Client: Which surface does this nanobody cover on its target, an RNA recognition motif domain-containing protein from Ditylenchus destructor?

The target sequence is: MASIVVDNLSGTVTEDDLREEFSTYGKVTNIRLNNGSATIDFDTFKASQVAIGCMNNQELKGRLVHCHLQSTCNPSHAIH

The starting nanobody is: EVQLVESGGGVVQPGGSLRLSCAASGSISNIFIMAWYRQAPGKQRELVALINRNGKIFSADSVKGRFTISRVNAKDTVYLQMNSLRPEDTALYYCYMKESSSYSRRHYWGQGTLVTVSS

Predicted complex (target, then binder):
């Protein structure tokens, strides 16, 4: 399981928009939308890598969004 | 109206190979992603392989080393070479393309091509 953060979201972006777009990259298990930013949980780390590789610096509803691994759960810092 | 047309599905024995192809019936501006999904009976549709506009490839772990996605940059065409096929690869395979327009993000799905792997 891995989470990504999507920043710089247009105010018109809904949870449904995010689910539609990010389900392209893998199985989405949760979405949490917070004014201009969202956290998206995937069932695998590979899905999160696909999502970032495809959506970082890409337009969603007319705005460039930024995607990155959630800082508190960065897999590169995982020891286990 | 753009439609995606898959071909290459069929019945094959375990260990066999198939090559799926998919072409758009018209022009899609700035194709961002080309991908193959599959759906087995009673299962959710899953991503099999994806190629982005930079040529980077992502594949499901279950097909890694056996399936290869490729695209023809001058055409709206994507291929899936499937080798060492197994019964669990039996599914309806869908072509998918996503456009990267500044004004809209159009999604295009094919009708699917059936792949059956059985002895």
């Amino acid at each position: 399981m891995a989470s990504i953060v999507v920043d710089n979201l247009s105010g018109t972006v809904t949870e449904d928009d995010l689910r539609e777009e990010f389900s392209t990259y893998g199985k989405v298990t949760n979405i949490r939308l917070n004014n201009g930013s969202a956290t998206i949980d995937f069932d695998t780390f590979k899905a999160s890598q696909v999502a970032i590789g495809c959506m970082n610096n890409q337009e969603l509803k007319g705005r460039l969004v930024h995607c990155h691994l959630q800082s508190t759960c960065n897999p590169s810092h995982a020891i286990h | 109206e753009v439609q995606l047309v898959e071909s290459g599905g069929g019945v094959v024995q375990p260990g066999g190979s198939l090559r799926l192809s998919c072409a758009a019936s018209g022009s899609i501006s700035n194709i961002f992603i080309m991908a193959w999904y599959r759906q087995a009976p009673g299962k959710q549709r899953e991503l099999v392989a994806l190629i982005n506009r930079n040529g980077k490839i992502f594949s499901a772990d279950s097909v890694k080393g056996r399936f290869t996605i490729s695209r023809v940059n001058a055409k709206d065409t994507v291929y899936l070479q499937m080798n060492s096929l197994r019964p669990e690869d039996t599914a309806l395979y869908y072509c998918y393309m996503k456009e990267s327009s500044s004004y809209s993000r159009r999604h295009y799905w094919g009708q699917g091509t059936l792949v059956t792997v059985s002895s």

Consultant: Mainly two helices and a neighbouring strand. Target Y25, V50, C54 and M55 offer greasy packing, with acidic E21 and polar T24 alongside. Numbering is sequential along each chain, not an antibody scheme. All structures and edit outcomes here are computed rather than measured. Each step is compared with the parent sequence, the best design so far.

Client: Start with F32N, R53S and K98A. Binder F32 packs against target C54, M55 and Q58, R53 hydrogen-bonds to target Q58, and K98 salt-bridges target E21 and hydrogen-bonds to T24 and Y25. Is the predicted binding stronger or weaker?

Consultant: Weaker, with no reliable placement on the target. Shortening all three side chains may remove too much at once.

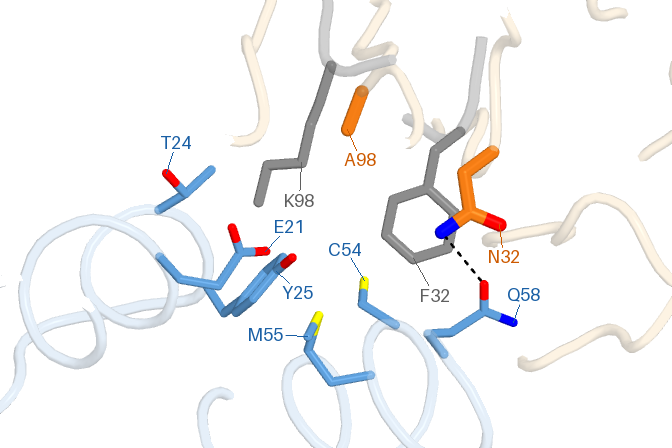
F32N and K98A near target E21, T24, Y25, C54, M55 and Q58, with old side chains gray, new ones orange and target residues blue. Here and below, any dashes link polar atoms that lie close in one sampled model; the discussion ignores those that don't recur across predictions.

Client: In CDR3, S102 grazes target E59 and G62. Is S102H predicted to be affinity-enhancing, affinity-reducing or affinity-neutral?

Consultant: Affinity-neutral, so it is not kept. Histidine also just grazes them, apparently making no use of its ring.

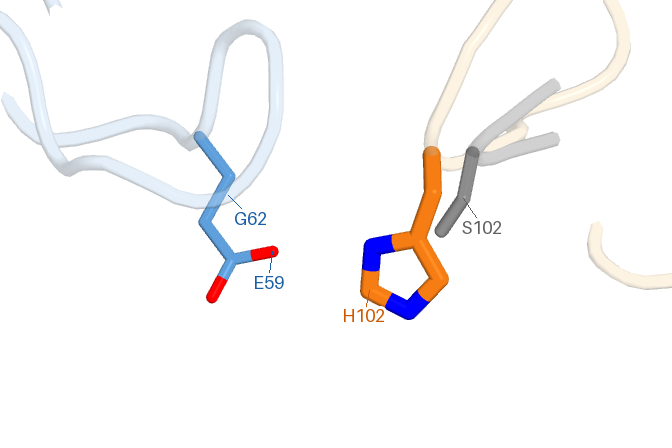
S102H beside target E59 and G62, with the old binder overlaid on the new pose.

Client: N52 brushes target G53 and C54, and H107 brushes target E20 and E21. Would N52K with H107R make a stronger or weaker candidate?

Consultant: Neither; the prediction is equivalent and the parent sequence stays. K52 hydrogen-bonds to the target's G53 backbone, and R107 salt-bridges both glutamates. Such exposed polar contacts may only repay the cost of displacing water.

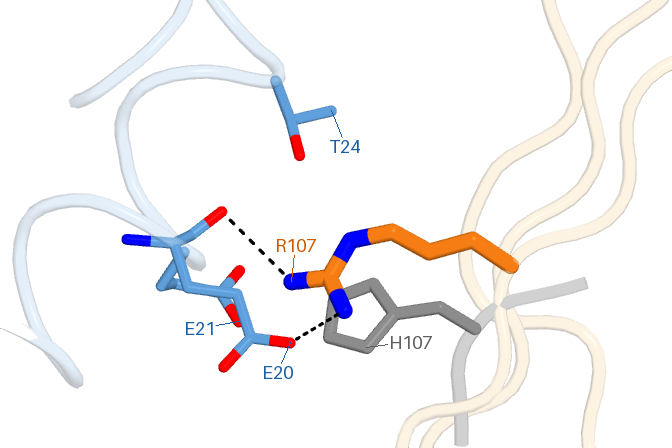
H107R beside target E20, E21 and T24.

Client: In CDR2, L50 rests on target Y25 and C54, and F58 on target V50. How would you classify the predicted effect of L50K with F58I?

Consultant: Detrimental; the docking becomes uncertain. Burying a charge in a greasy patch is a plausible cause, though losing the ring could also matter.

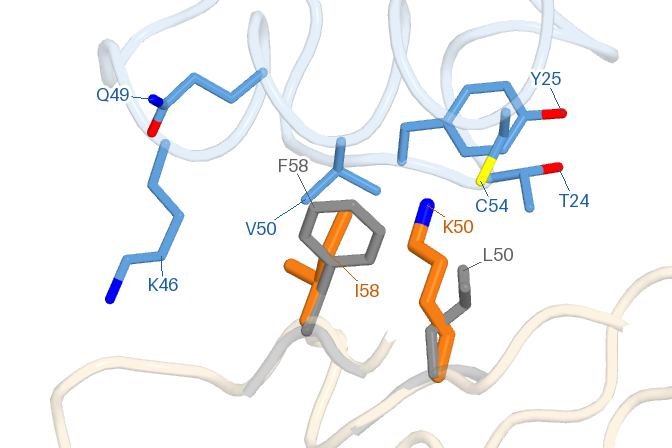
L50K and F58I overlaid on the earlier pose, near target Y25, V50 and C54.

Client: Take N52W, K98Y and H107N. N52 and H107 touch the target lightly, while K98 engages its E21, T24 and Y25. Stronger or weaker in the prediction?

Consultant: Weaker, and no clear pose emerges. The bulky rings may crowd the interface, but the edits cannot be separated.

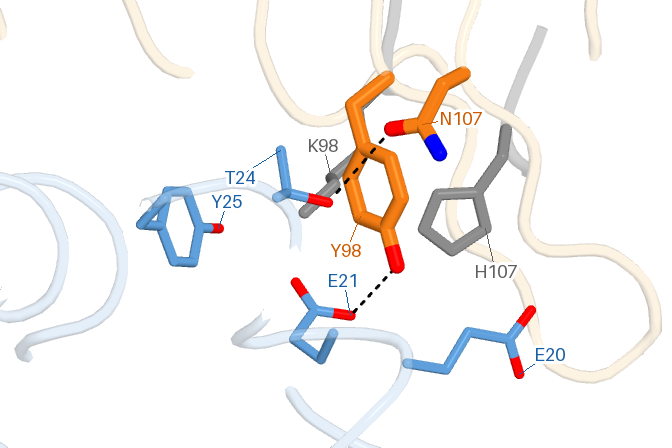
K98Y and H107N near target E20, E21, T24 and Y25.

Client: L50F replaces the leucine on target Y25 and C54, and S102N the serine near target E59 and G62. Which category does the pair fall into?

Consultant: Affinity-reducing, as modelled, with no dependable pose. Since position 102 tolerates histidine, I suspect the phenylalanine: a hydrophobic side chain must also fit its space.

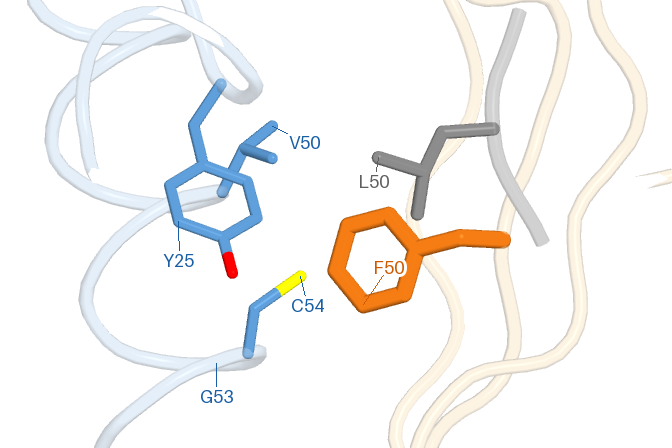
L50F near target Y25, V50, G53 and C54.

Client: Y103 in CDR3 has no lasting target contact. Would Y103R be a stronger or weaker candidate?

Consultant: Neither; its predicted binding is equivalent, and it is dropped. Arginine finds no steady partner either, which probably explains the indifference.

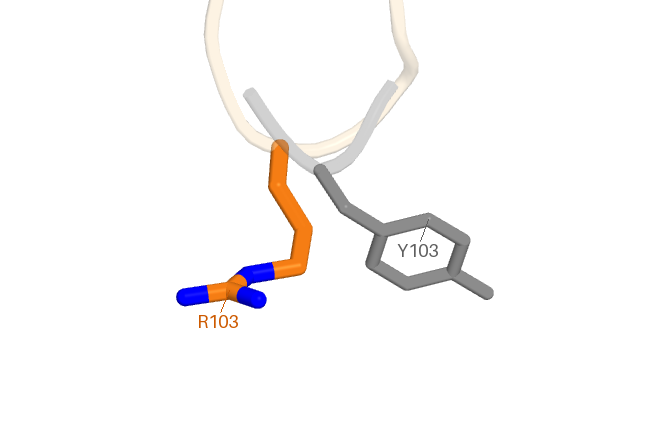
Y103R, with the old binder overlaid on the new pose and no target residue close enough to draw.

Client: Now R53L with R105Y. R53 hydrogen-bonds to target Q58, while R105 salt-bridges target E21 and bonds to its E59 backbone. Is the expected effect enhancing, neutral or detrimental?

Consultant: Detrimental, leaving the binding mode unresolved. Losing a positive charge beside target E21 may be costly, although R53L could contribute.

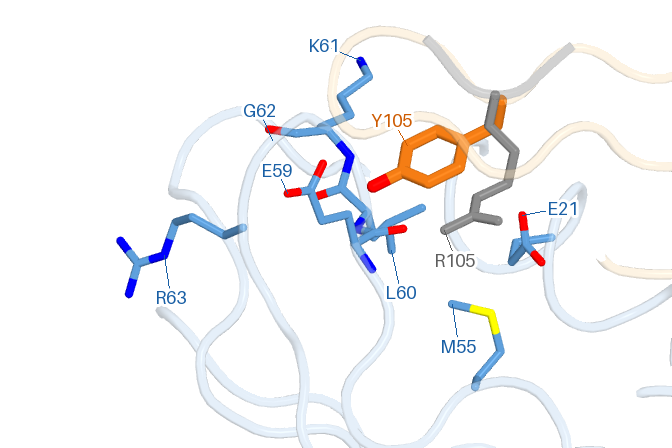
R105Y overlaid on the earlier pose, near target E21, M55 and E59.

Client: Y96 packs against target T24, and R106 has no stable contact. Is Y96L with R106K predicted to bind more strongly or more weakly?

Consultant: More strongly, so this becomes the parent sequence. L96 only skims target T24, K106 stays free, and binder F58 gains packing on target C54. The smaller leucine might let the surfaces settle together, but neither edit is isolated.

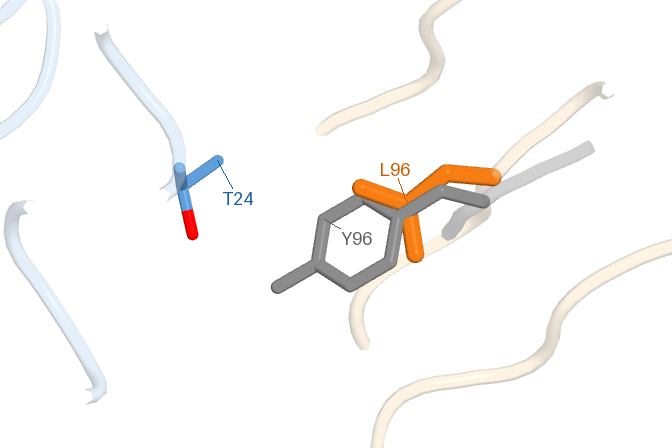
Y96L beside target T24.

Client: Here F32 lies against target M55 and Q58, N52 grazes target G53, and Y103 now rests on target K61. How do you categorise F32S, N52Y and Y103W together?

Consultant: Strongly affinity-reducing in the prediction, with no trustworthy pose. Removing bulk at one place and adding it at two others may spoil the fit.

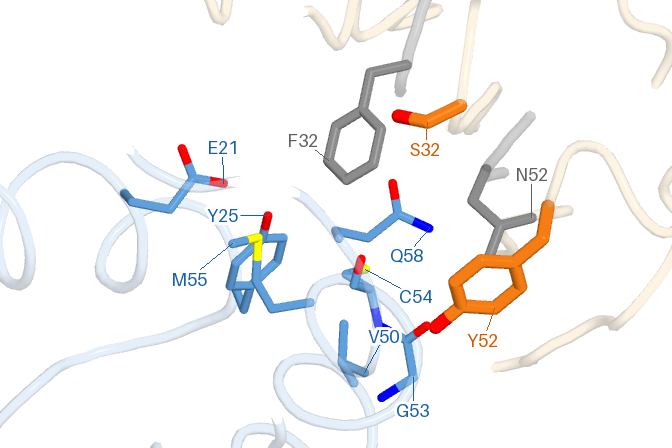
F32S and N52Y near target G53, C54, M55 and Q58.

Client: F58 covers target V50, G53 and C54, and Y103 meets target K61. Would F58L with Y103R be a stronger or weaker candidate?

Consultant: Weaker, by the prediction, and its placement is unclear. Leucine may cover the helix less well than a flat ring. Y103R is neutral on the starting sequence, but here it would put a positive charge by a lysine.

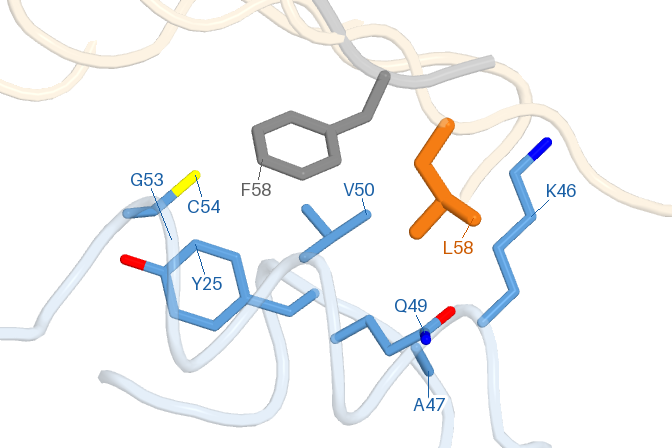
F58L near target V50, G53 and C54.

Client: I28 in CDR1 makes no steady target contact. Classify the predicted effect of I28L.

Consultant: Enhancing, and it joins the parent sequence. Leucine makes no steady contact either, so the contacts do not explain the gain.

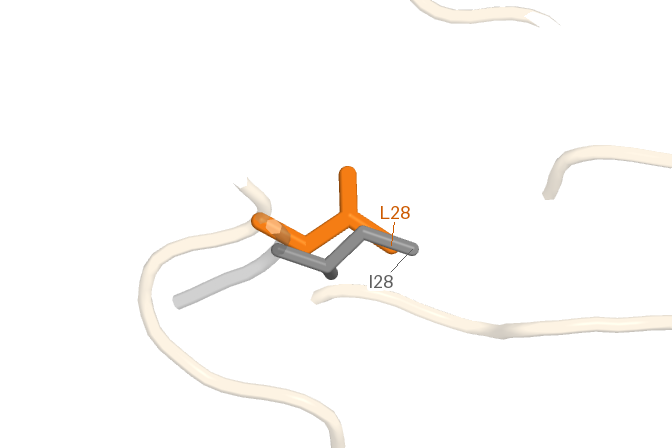
I28L, with no target residue close enough to draw.

Client: Consider N52K, K98L and H107R. N52 skims target G53 and C54, K98 bonds to target E21 and T24, and H107 packs on target E20. Stronger or weaker predicted binding?

Consultant: Stronger; all three are carried forward. L98 only brushes target E21, while R107 takes over the E21 salt bridge and T24 hydrogen bond. K52 bonds to the target's G53 backbone, and binder Q44 reaches target K27. N52K with H107R is neutral on the starting sequence, so removing K98 may free arginine from a competing charge, though the background differs too.

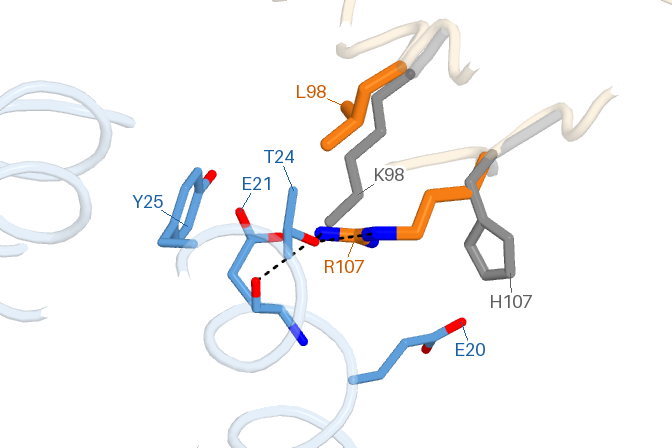
H107R and K98L near target E20, E21, T24 and Y25.

Client: L50 sits on target Y25 and C54, L98 skims target E21, and S102 now hydrogen-bonds to target E59 and G62. Which predicted category fits L50A, L98P and S102D?

Consultant: Sharply affinity-reducing, with no settled pose. Each is suspect: alanine could leave a cavity, proline could distort CDR3, and aspartate could repel target E59.

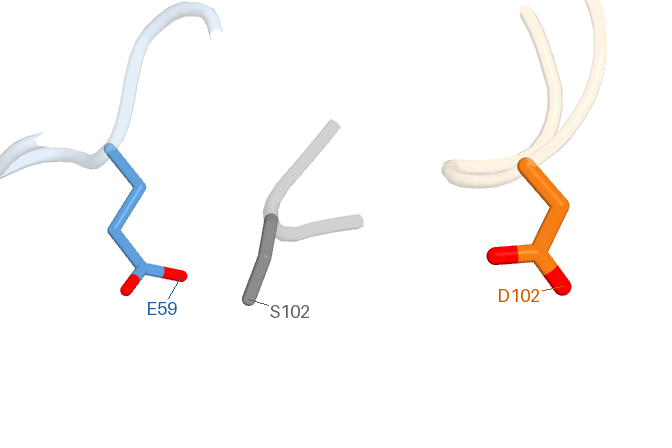
S102D overlaid on the earlier pose, beside target E59.

Client: I33 lightly touches target T24 and Y25, and L96 target T24. Would I33T with L96M make a stronger or weaker candidate?

Consultant: Much weaker, as computed. The binder shifts, T33 loses steady contact, and M96 still grazes target T24. Even lightly touching hydrophobic residues may help set the binder's position.

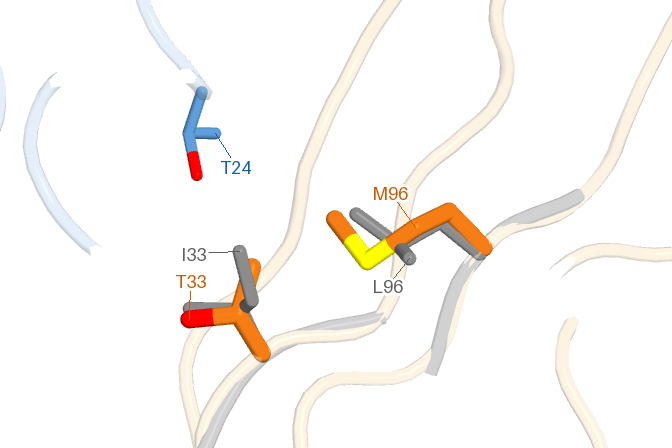
I33T and L96M near target T24, with the old binder overlaid on the new pose.

Client: I33R and L96A alter those same light contacts, and R105F replaces the arginine engaging target E21, M55 and E59. Classify their combined predicted effect.

Consultant: Severely detrimental; no convincing complex forms. Phenylalanine cannot make a salt bridge, and arginine at 33 brings charge to the greasy patch, so several causes are possible.

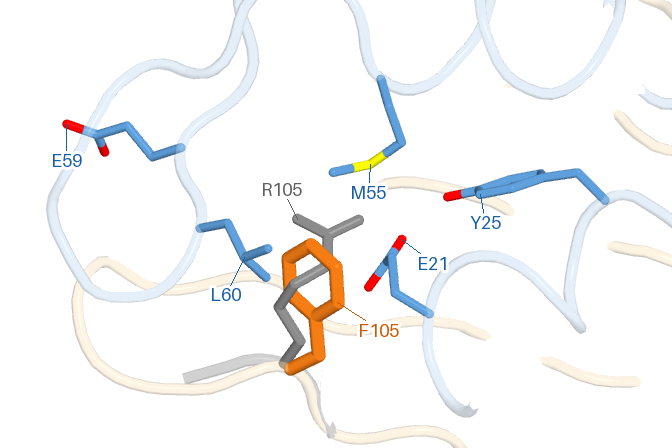
R105F overlaid on the earlier pose, near target E21, M55 and E59.

Client: K52 bonds to the target's G53 backbone, while R105 and R107 both salt-bridge target E21. Is K52V with R105H and R107H expected to bind more strongly or more weakly?

Consultant: Far more weakly. V52 packs on target C54 but loses the backbone bond. H105 hydrogen-bonds to target E21 and H107 to T24, yet the salt bridges are gone. Shorter, mostly neutral histidines probably suit this acidic spot poorly.

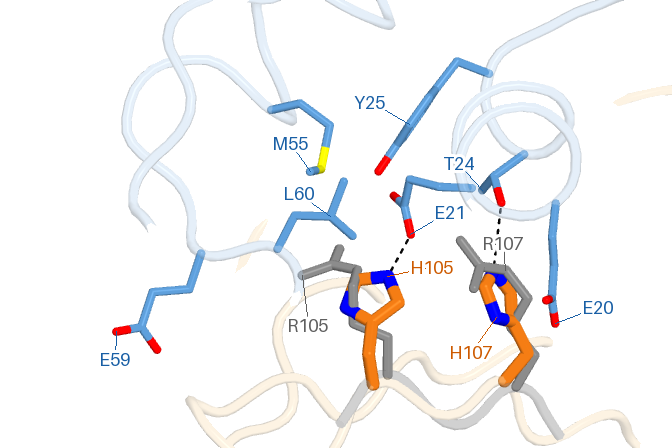
R105H and R107H near target E20, E21, T24 and L60.

Client: F32 packs against target C54, M55 and Q58, and F58 against target V50, G53 and C54. How do you categorise F32T with F58Y?

Consultant: Affinity-enhancing in the prediction, giving a new parent sequence. T32 has no steady contact, Y58 keeps a ring on target V50 and C54, and binder I33 now packs against target Y25 and C54. The ring at 32 is thus dispensable here, and removing it may let I33 settle, but credit belongs to the pair.

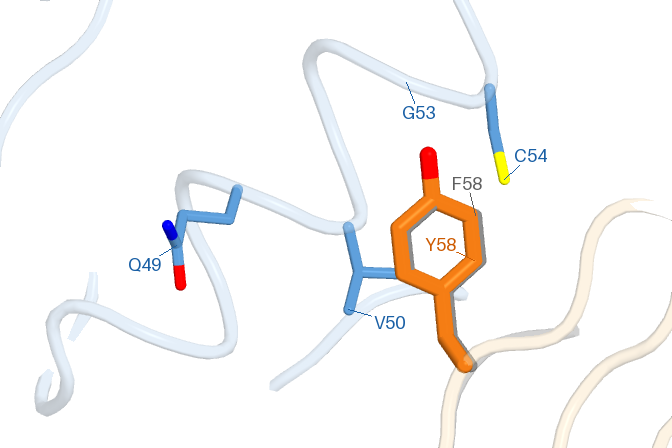
F58Y near target Q49, V50, G53 and C54.

Client: R105 packs on target E21 and M55 and salt-bridges E21. Would R105K be a stronger or weaker candidate?

Consultant: Far weaker, the prediction says. K105 lies against target E20 without that salt bridge, the binder shifts, and I33 leaves target Y25 and C54. Charge alone seems insufficient; arginine's reach and broad, flat tip probably matter.

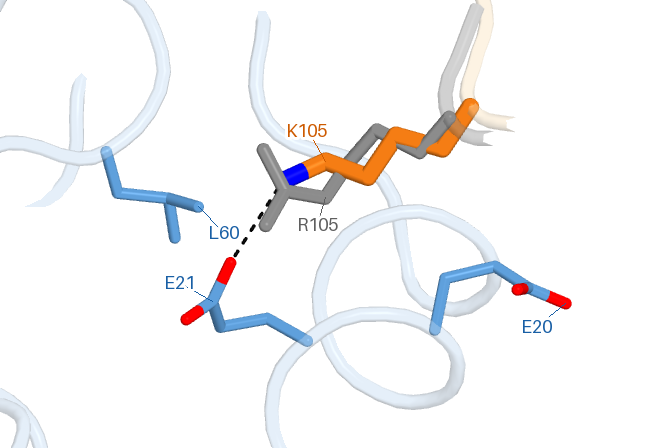
R105K near target E20, E21 and L60, with the old binder overlaid on the new pose.

Client: Which design is best overall?

Consultant: The one carrying I28L, F32T, N52K, F58Y, Y96L, K98L, R106K and H107R. It is predicted to bind far better than the start, with a confidently modelled interface.

Its sequence is: EVQLVESGGGVVQPGGSLRLSCAASGSLSNITIMAWYRQAPGKQRELVALIKRNGKIYSADSVKGRFTISRVNAKDTVYLQMNSLRPEDTALYYCLMLESSSYSRKRYWGQGTLVTVSS

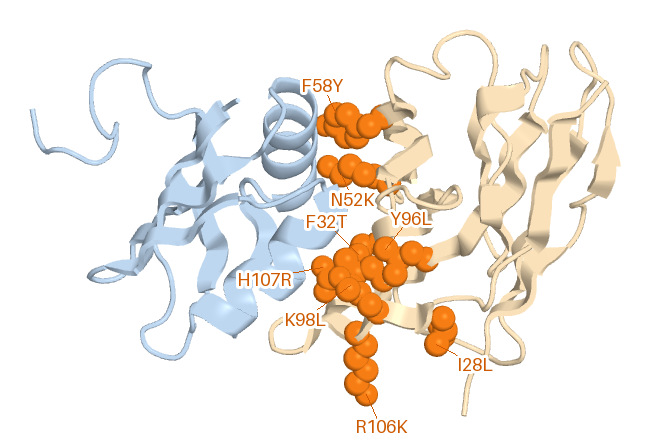
The final complex, with the target pale blue, the binder pale orange and side chains that differ from the start as orange spheres.

Client: So what does this target want from a binder?

Consultant: The predictions favor hydrophobic packing beside arginines that grip the acidic patch. Binder I33 and L50 cover target Y25 and C54, and an aromatic ring at 58 covers target V50 and C54. R105 and R107 meet target E21, with leucine at 98 nearby. The case for R105 is clearest, since even lysine alone is costly.

Around that core, binder K52 and Y37 bond to the target backbone at G53 and T24, S102 bonds to target E59 and G62, and framework Q44 and D61 meet target K27 and K46. These contacts are modelled, but their separate worth is unknown.

The predictions disfavor replacing R105, putting polar or charged residues at 33, changing the leucine at 50, and losing the ring at 58. Apart from R105K, those warnings rest on combined edits, so they are less certain.